The target is an IDEAL domain-containing protein from Pontibacillus.

Target sequence: MYPSYLVTTAFKHEVDCFCTEIRHTNTIIFRKGDRITLTEECQFVEEIGWYTKILLNEMYTAYVVLEEIESLNKMGYLRSFIDIELEINYYEYKVNEALDNKDAHTFHCYVERLERLKEQCYPKAFSSERTD

Starting minibinder sequence: MRREIERVKRFIRNQKEEIKEFKESLRVLQLRLEIVEESENPDQRLIAFLRRQIRKTKLKIRETGEMIERAKELLADLEEELRRAEQ

Backbone model:
Amino acid sequence: MYPSYLVTTAFKHEVDCFCTEIRHTNTIIFRKGDRITLTEECQFVEEIGWYTKILLNEMYTAYVVLEEIESLNKMGYLRSFIDIELEINYYEYKVNEALDNKDAHTFHCYVERLERLKEQCYPKAFSSERTD
Amino acid sequence: MRREIERVKRFIRNQKEEIKEFKESLRVLQLRLEIVEESENPDQRLIAFLRRQIRKTKLKIRETGEMIERAKELLADLEEELRRAEQ
């Protein structure tokens, strides 16, 4: 529902469960290809700051310091799906422009970039298919 | 020439597959919207979000279909050129 990120470089980070009134902190590995979805649910912890509830791979929930998510994104460990979609839109625009101009070289160049980006970010979209 | 024709064909196949995936996503979104709208206390923020996602998905299906049609035009031109070159 809210911003999603793709993990582009593996990292370890502390998460919290808040499953009781006593905070439990664990360190987990975020692997390349993992998806992190932020939610509206937040919890303030004195002397640390805001934790946000995240959904990991649409299955597991945990709480992570919101500022750390933003920092990881700036450092390039995460890539926003909003930015991925903007890049896809740009490549599709270039492909359409090449098609309109019958520019086969440019068409193939941006098709290759588009397919590579989609394979990196949505690998299921380019799994093998039977020939029609 | 044959390599370019195969690349265009592959692009068209890939885009057709994406349309199938978008259509499945659309079906799921519409079902979720129906469920939320029929609930006892409908969440209006969630309804608005689902409706926006439905509009985006419909637009993407249309745009992808238009790109397929343009690519078919290029394919037809390339296939005609190949036929002439092989005579």
């Amino acid at each position: 529902m809210y911003p999603s990120y793709l993990v582009t470089t593996a990292f370890k980070h502390e998460v919290d469960c808040f499953c009781t009134e006593i905070r439990h902190t664990n360190t987990i590995i975020f692997r390349k290809g993992d998806r992190i979805t932020l939610t509206e649910e937040c919890q303030f912890v004195e002397e640390i700051g805001w934790y946000t509830k995240i959904l990991l791979n649409e299955m597991y929930t945990a709480y992570v310091v919101l500022e750390e998510i933003e920092s990881l994104n700036k450092m390039g460990y995460l890539r926003s799906f909003i930015d991925i979609e903007l890049e896809i839109n740009y490549y599709e625009y270039k492909v359409n422009e090449a098609l309109d101009n019958k520019d086969a070289h440019t068409f193939h160049c941006y098709v290759e970039r588009l397919e590579r980006l989609k394979e990196q970010c949505y690998p299921k979209a380019f799994s093998s298919e039977r020939t029609d | 020439m044959r390599r370019e024709i195969e690349r265009v064909k592959r692009f068209i196949r890939n885009q057709k597959e994406e349309i199938k995936e978008f259509k499945e996503s659309l079906r799921v979104l519409q079902l979720r919207l129906e469920i939320v709208e029929e609930s006892e206390n409908p969440d209006q923020r969630l309804i608005a979000f689902l409706r926006r996602q439905i509009r985006k998905t419909k637009l993407k299906i249309r745009e992808t279909g238009e790109m397929i049609e343009r690519a078919k035009e290029l394919l037809a031109d390339l296939e005609e050129e190949l036929r002439r070159a092989e005579q």

All structures here are computed, not measured, so every effect on binding should be read as a prediction.

## Design 1: N14T+E18T+R45L

On the binder's first helix, N14 hydrogen-bonds to target E115 and E18 forms a salt bridge with target K118; on the second, R45 pairs with target E40. Replacing all three is predicted to impair binding, so the starting design remains the incumbent, the best so far. No reliable pose emerges, plausibly because threonine is too short and leucine too nonpolar to keep these links.

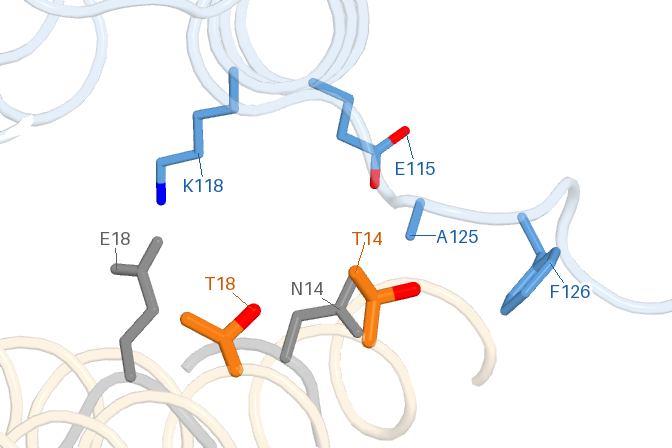
E18T and N14T near target E115 and K118, with old side chains gray, new ones orange and target residues blue. These views use one predicted model apiece and draw its polar contacts as dashes; only those that persist from model to model count as bonds in the text.

## Design 2: E18R+E21S

Binder E18 pairs with target K118, while E21 grazes target K124 and A125. The modelled interaction gets weaker, and the binder's placement becomes uncertain. Arginine may be repelled by K118, although the serine could also contribute.

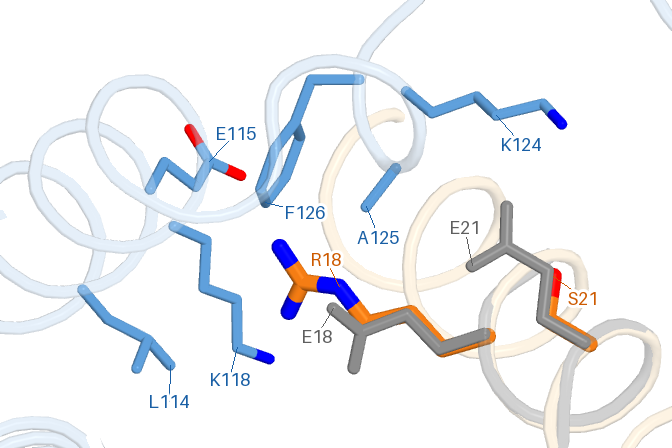
E18R and E21S overlaid on the incumbent's pose, near target K118, K124 and A125.

## Design 3: E4Y+R70K+L74Q

Binder E4 hydrogen-bonds to target H108, R70 engages target N96, L99 and D100, and L74 rests on target L99 and F107. This design is expected to be a weaker binder and has no dependable pose. Glutamine may suit the hydrophobic patch poorly, and lysine offers fewer hydrogen bonds than arginine.

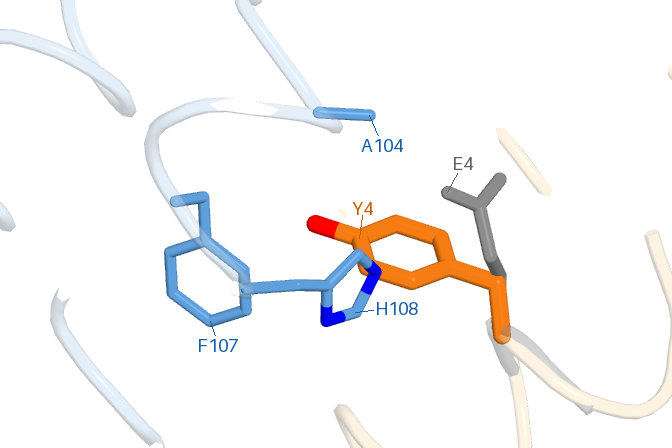
E4Y overlaid on the incumbent's pose, beside target A104, F107 and H108.

## Design 4: D77E

Binder D77, late in the second helix, forms a salt bridge with target K102. Lengthening it is predicted to improve binding, and D77E is carried forward. Glutamate keeps the bridge and also lies against the lysine, probably thanks to its extra methylene group.

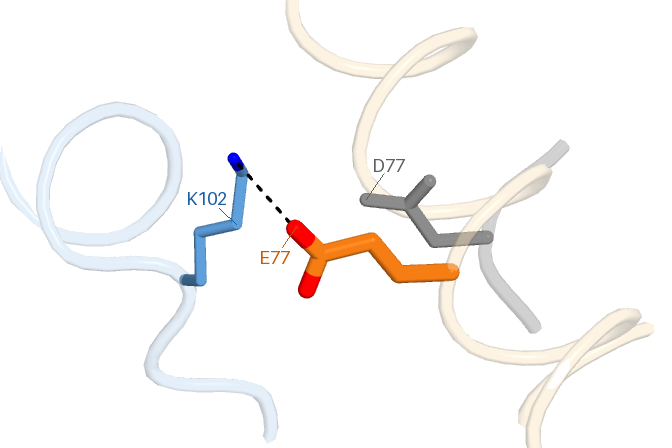
D77E beside target K102.

## Design 5: K60R

Binder K60, midway along the second helix, pairs with target E92. With arginine, the design is predicted to bind more weakly and is not placed reliably. Since the charge is conserved, the bulkier tip may fit this setting less well.

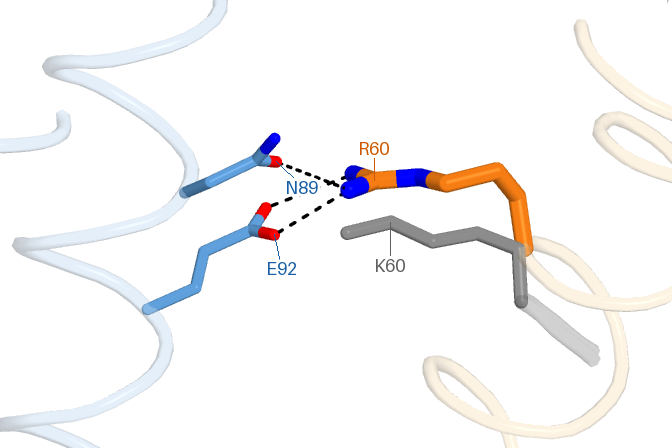
K60R near target N89 and E92.

## Design 6: E4Y+F11Y+A71F

Binder F11 sits against target F107 and V111, while E4 and A71 only brush target A104 and L99, respectively. The modelled interaction gets much weaker, with no clear binding arrangement. A hydroxyl in the hydrophobic contact or crowding at position 71 could be responsible, but neither is isolated.

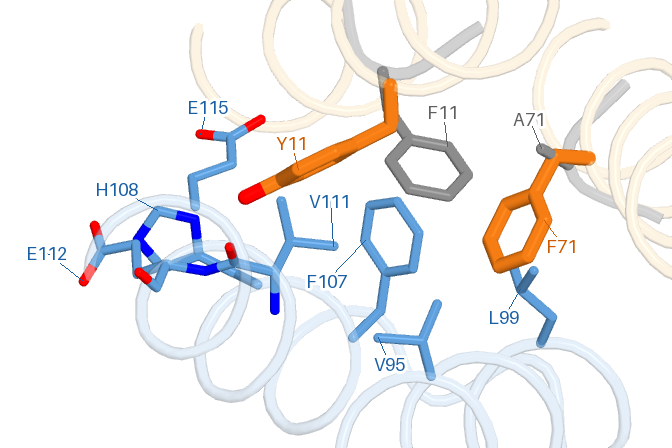
F11Y and A71F overlaid on the incumbent's pose, near target V95, L99, F107 and V111.

## Design 7: R52F

Binder R52, on the second helix, has no persistent contact with the target. Phenylalanine is predicted to improve binding, and R52F joins the incumbent. The ring makes no lasting contact at this stage either, so the contacts leave the gain unexplained.

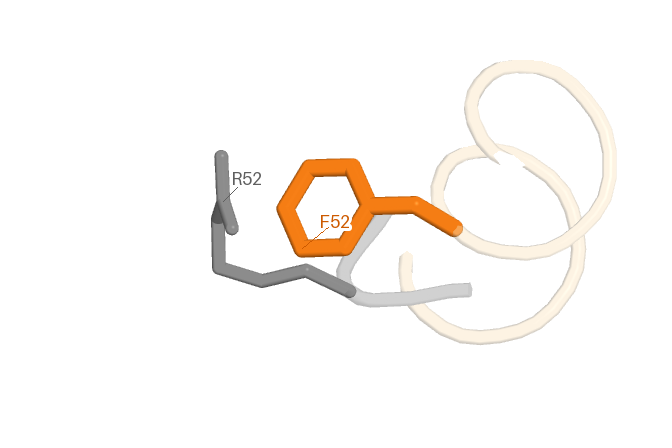
R52F, with no target residue close enough to be drawn.

## Design 8: F11V+E66D+E77S

Binder F11 contacts target F107 and V111, E77 leans on target K102, and E66 has no regular partner. The result is expected to be a much weaker binder, and its pose is unresolved. Valine probably underfills the ring's space, while serine gives up glutamate's reach and charge.

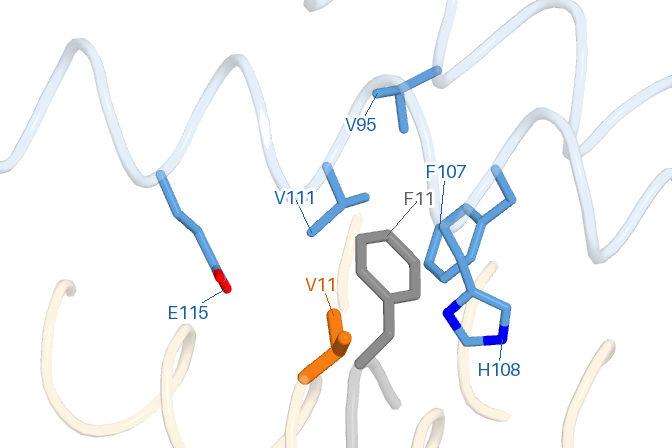
F11V facing target V95, F107 and V111.

## Design 9: E17Q+E18L

Binder E17 makes no consistent target contact, whereas E18 pairs with target K118. Together the replacements are predicted to impair binding severely. No trustworthy pose remains; leaving the lysine beside a nonpolar leucine is one possible cause.

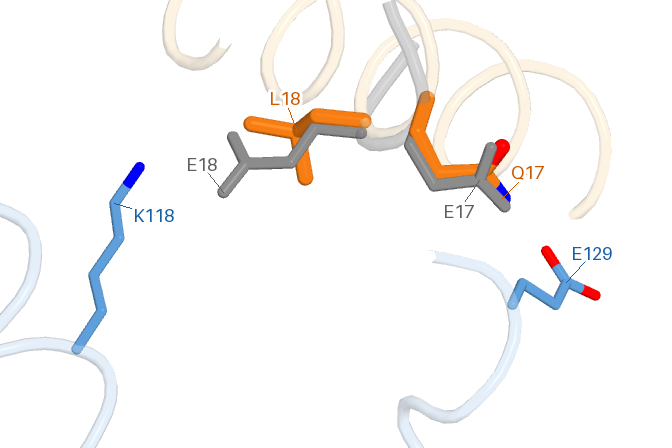
E18L and E17Q overlaid on the incumbent's pose, near target K118 and E129.

## Design 10: F49H+L74Y

On the binder's second helix, F49 has no stable contact in the incumbent, and L74 touches target L99 and F107. This design is predicted to bind far more tightly, and both replacements are kept.

H49 meets target Y2 and hydrogen-bonds to target E58, while Y74 lies against target L99 and K102. The pose shifts: binder R45 pairs with target E40 and E4 settles on target A104, although R70 loses its hydrogen bond to target N96 and K56 approaches the like-charged target R35. Rings with polar groups seem to suit these mixed surfaces, but the credit cannot be divided.

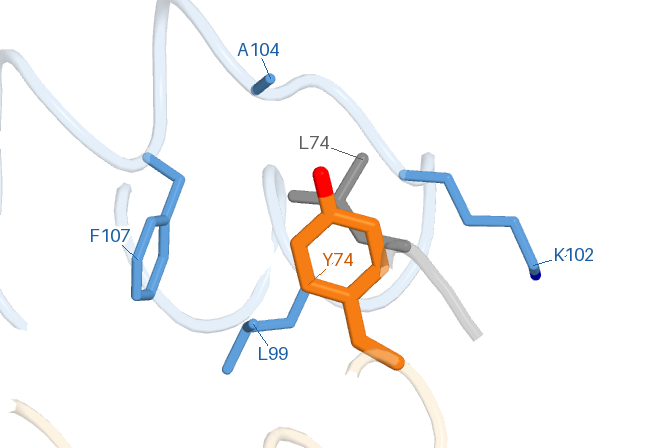
L74Y among target L99, K102, A104 and F107.

## Design 11: E4R+L46R

Binder E4 rests on target A104, and L46 lightly touches target Y2 and L55. The modelled interaction becomes much weaker. R4 lies against target H108 instead, and R46 finds no lasting partner. The pose moves, separating binder R7 from target H108 and F11 from target V95, and breaking N14's hydrogen bond to target E115. The loss probably reflects this displacement of the first helix.

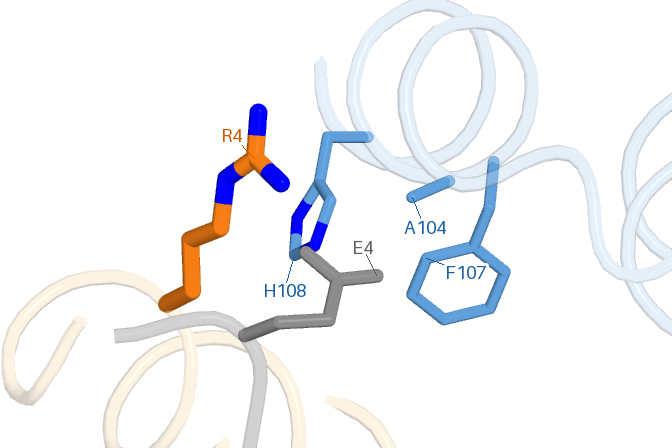
E4R near target A104, F107 and H108.

## Design 12: F11V+L46Y

Binder F11 now spans target V95, F107 and V111, while L46 skims target Y2 and L55. The pair is predicted to impair binding greatly, leaving the pose uncertain. Valine is likely too small to bridge the three hydrophobic residues.

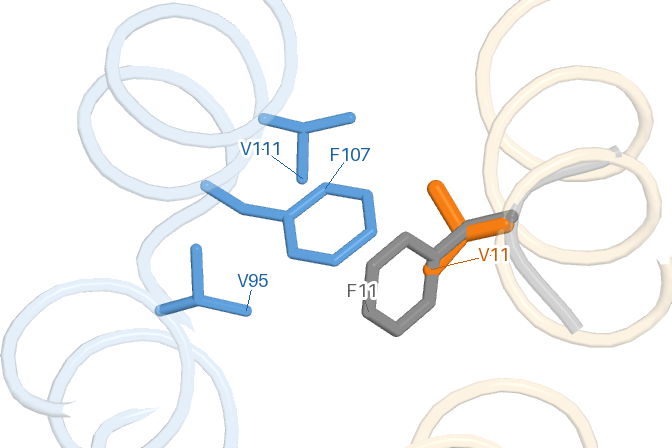
F11V overlaid on the incumbent's pose, facing target V95, F107 and V111.

## Design 13: L46Y+Q53R

Binder L46 is at the fringe of target Y2 and L55, and Q53 just reaches target R35. Predicted binding is essentially unchanged, so the incumbent stays. Y46 contacts target L55 and hydrogen-bonds to the backbone of target E58. R53 forms a salt bridge with E58 but presses against the positive R35, perhaps cancelling the benefit. That Y46 is tolerated here points to F11V as the liability in design 12.

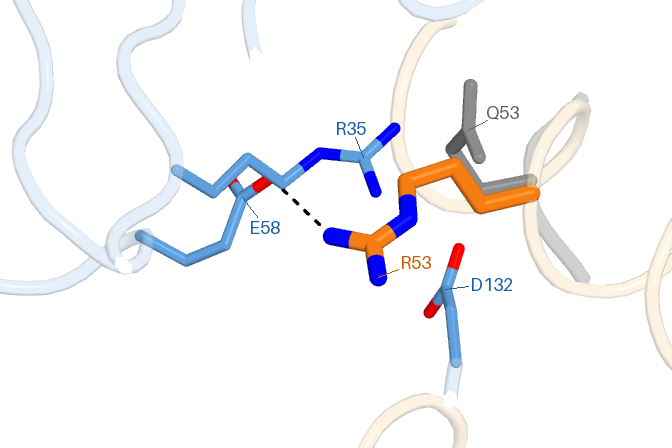
Q53R near target R35 and E58.

## Design 14: R7M

Binder R7 lies along target H108. Methionine leaves the modelled interaction about as strong and is not adopted. It keeps the same contact, suggesting that a long side chain matters more here than charge.

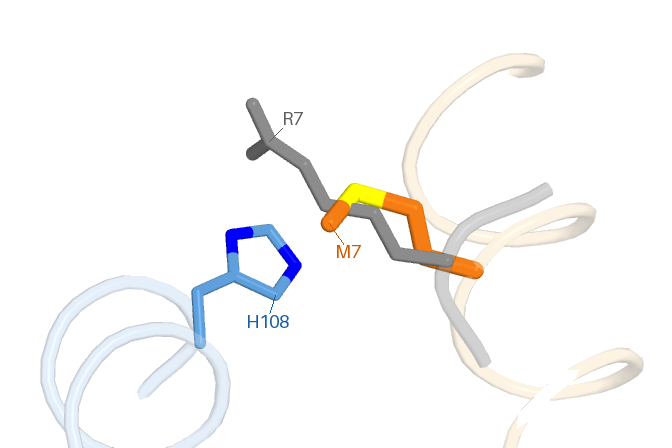
R7M beside target H108.

## Design 15: E21F+K60R

Binder E21 contacts target K124, and K60 pairs with target E92. This design is expected to bind about as well as the incumbent, which is retained. F21 meets target F126, while R60 keeps the salt bridge but nears the positive target K118. An aromatic gain may offset a cost of arginine, consistent with design 5.

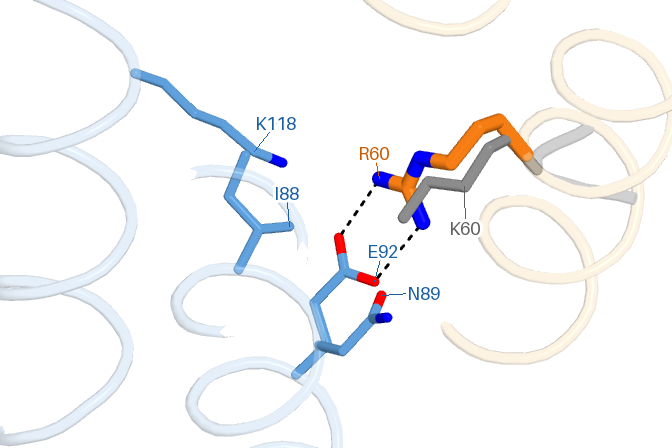
K60R near target E92 and K118.

## Design 16: E4M+F11V

Binder E4 touches target A104, and F11 covers target V95, F107 and V111. The design is predicted to bind far more weakly and lacks a well-defined pose. Losing the phenylalanine ring is again the likeliest cause, though E4M may add to it.

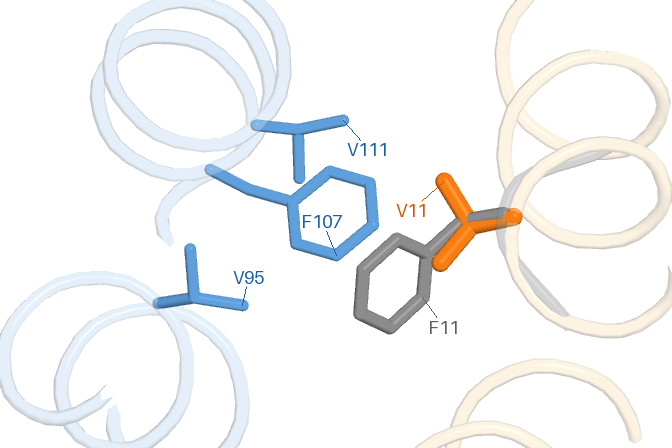
F11V opposite target V95, F107 and V111.

## Design 17: E18S+E21Y+E63N

Binder E18 pairs with target K118, E21 touches target K124, and E63 sits near the like-charged target E92. The modelled interaction gets stronger, and all three replacements enter the incumbent.

S18 only grazes K118, but binder Q15 now hydrogen-bonds to that lysine. Y21 contacts target Y122 and K124, binder F22 also reaches Y122, and N14 draws against target E115. N63 has no regular contact, and binder K60 loses its bridge to E92. Aromatic packing and relief of repulsion may together outweigh the lost salt bridges; the charge at position 18 is evidently dispensable in this setting.

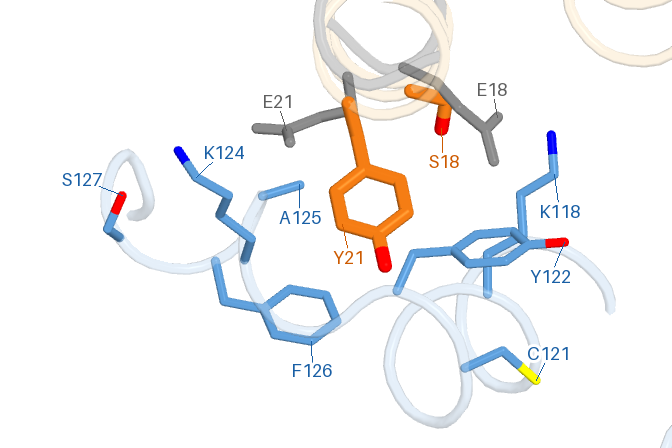
E21Y and E18S near target K118, Y122 and K124.

## Design 18: Y21F

Binder Y21 rests on target Y122 and K124. Removing its hydroxyl is predicted to make little difference to binding, and tyrosine stays. F21 keeps the Y122 contact without K124, implying that the ring is the useful part.

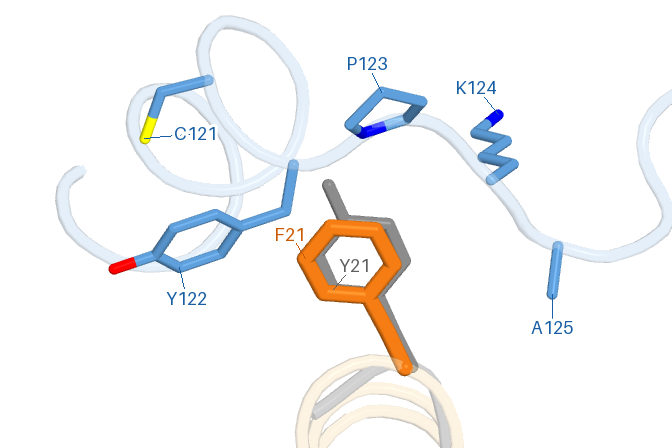
Y21F beside target Y122 and K124.

## Design 19: F11V+Y21F+M67Q

Binder F11 contacts target V95, F107 and V111, Y21 meets target Y122 and K124, and M67 nestles among target E92, V95, N96 and L114. This design is expected to be a far weaker binder, with no credible pose. Because Y21F alone is neutral, the likely causes are the smaller valine, the more polar glutamine, or both.

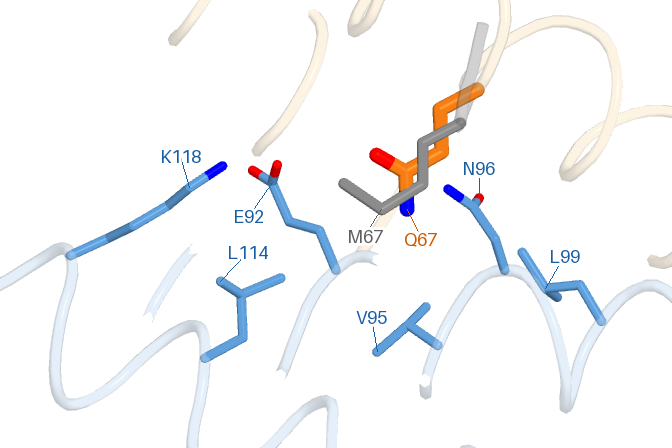
M67Q overlaid on the incumbent's pose, among target E92, V95, N96 and L114.

## What the target wants from a binder

Design 17 is the best overall, carrying E18S+E21Y+F49H+R52F+E63N+L74Y+D77E. It has a confidently modelled interface and is predicted to bind far more tightly than the starting design.

Final sequence: MRREIERVKRFIRNQKESIKYFKESLRVLQLRLEIVEESENPDQRLIAHLRFQIRKTKLKIRNTGEMIERAKEYLAELEEELRRAEQ

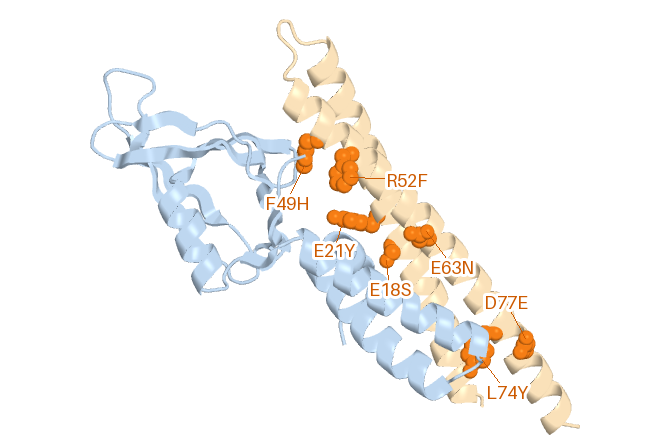
The final complex, with the target pale blue, the binder pale orange and side chains that differ from the start as orange spheres.

The predictions favor a hydrophobic center, with binder F11 and M67 covering target V95, F107, V111 and L114. Around it they favor rings: binder Y74 against target L99 and K102, tyrosine or phenylalanine at 21 against target Y122, and H49 hydrogen-bonding to target Y2 and E58. Binder F52 reaches target M1 in the final model.

Polar partners complete the interface. Glutamate is preferred to aspartate at binder position 77, opposite target K102. Binder N14 and Q15 hydrogen-bond to target E115 and K118, while R45, K60 and R70 pair with target E40, E85 and D100, respectively. Binder positions 7 and 46 allow some variation.

The predictions argue most consistently against replacing F11, and also disfavor changing E4, although neither is tested alone. Arginine at 60 brings no advantage, and like charges facing target R35, E92 or K118 appear best avoided.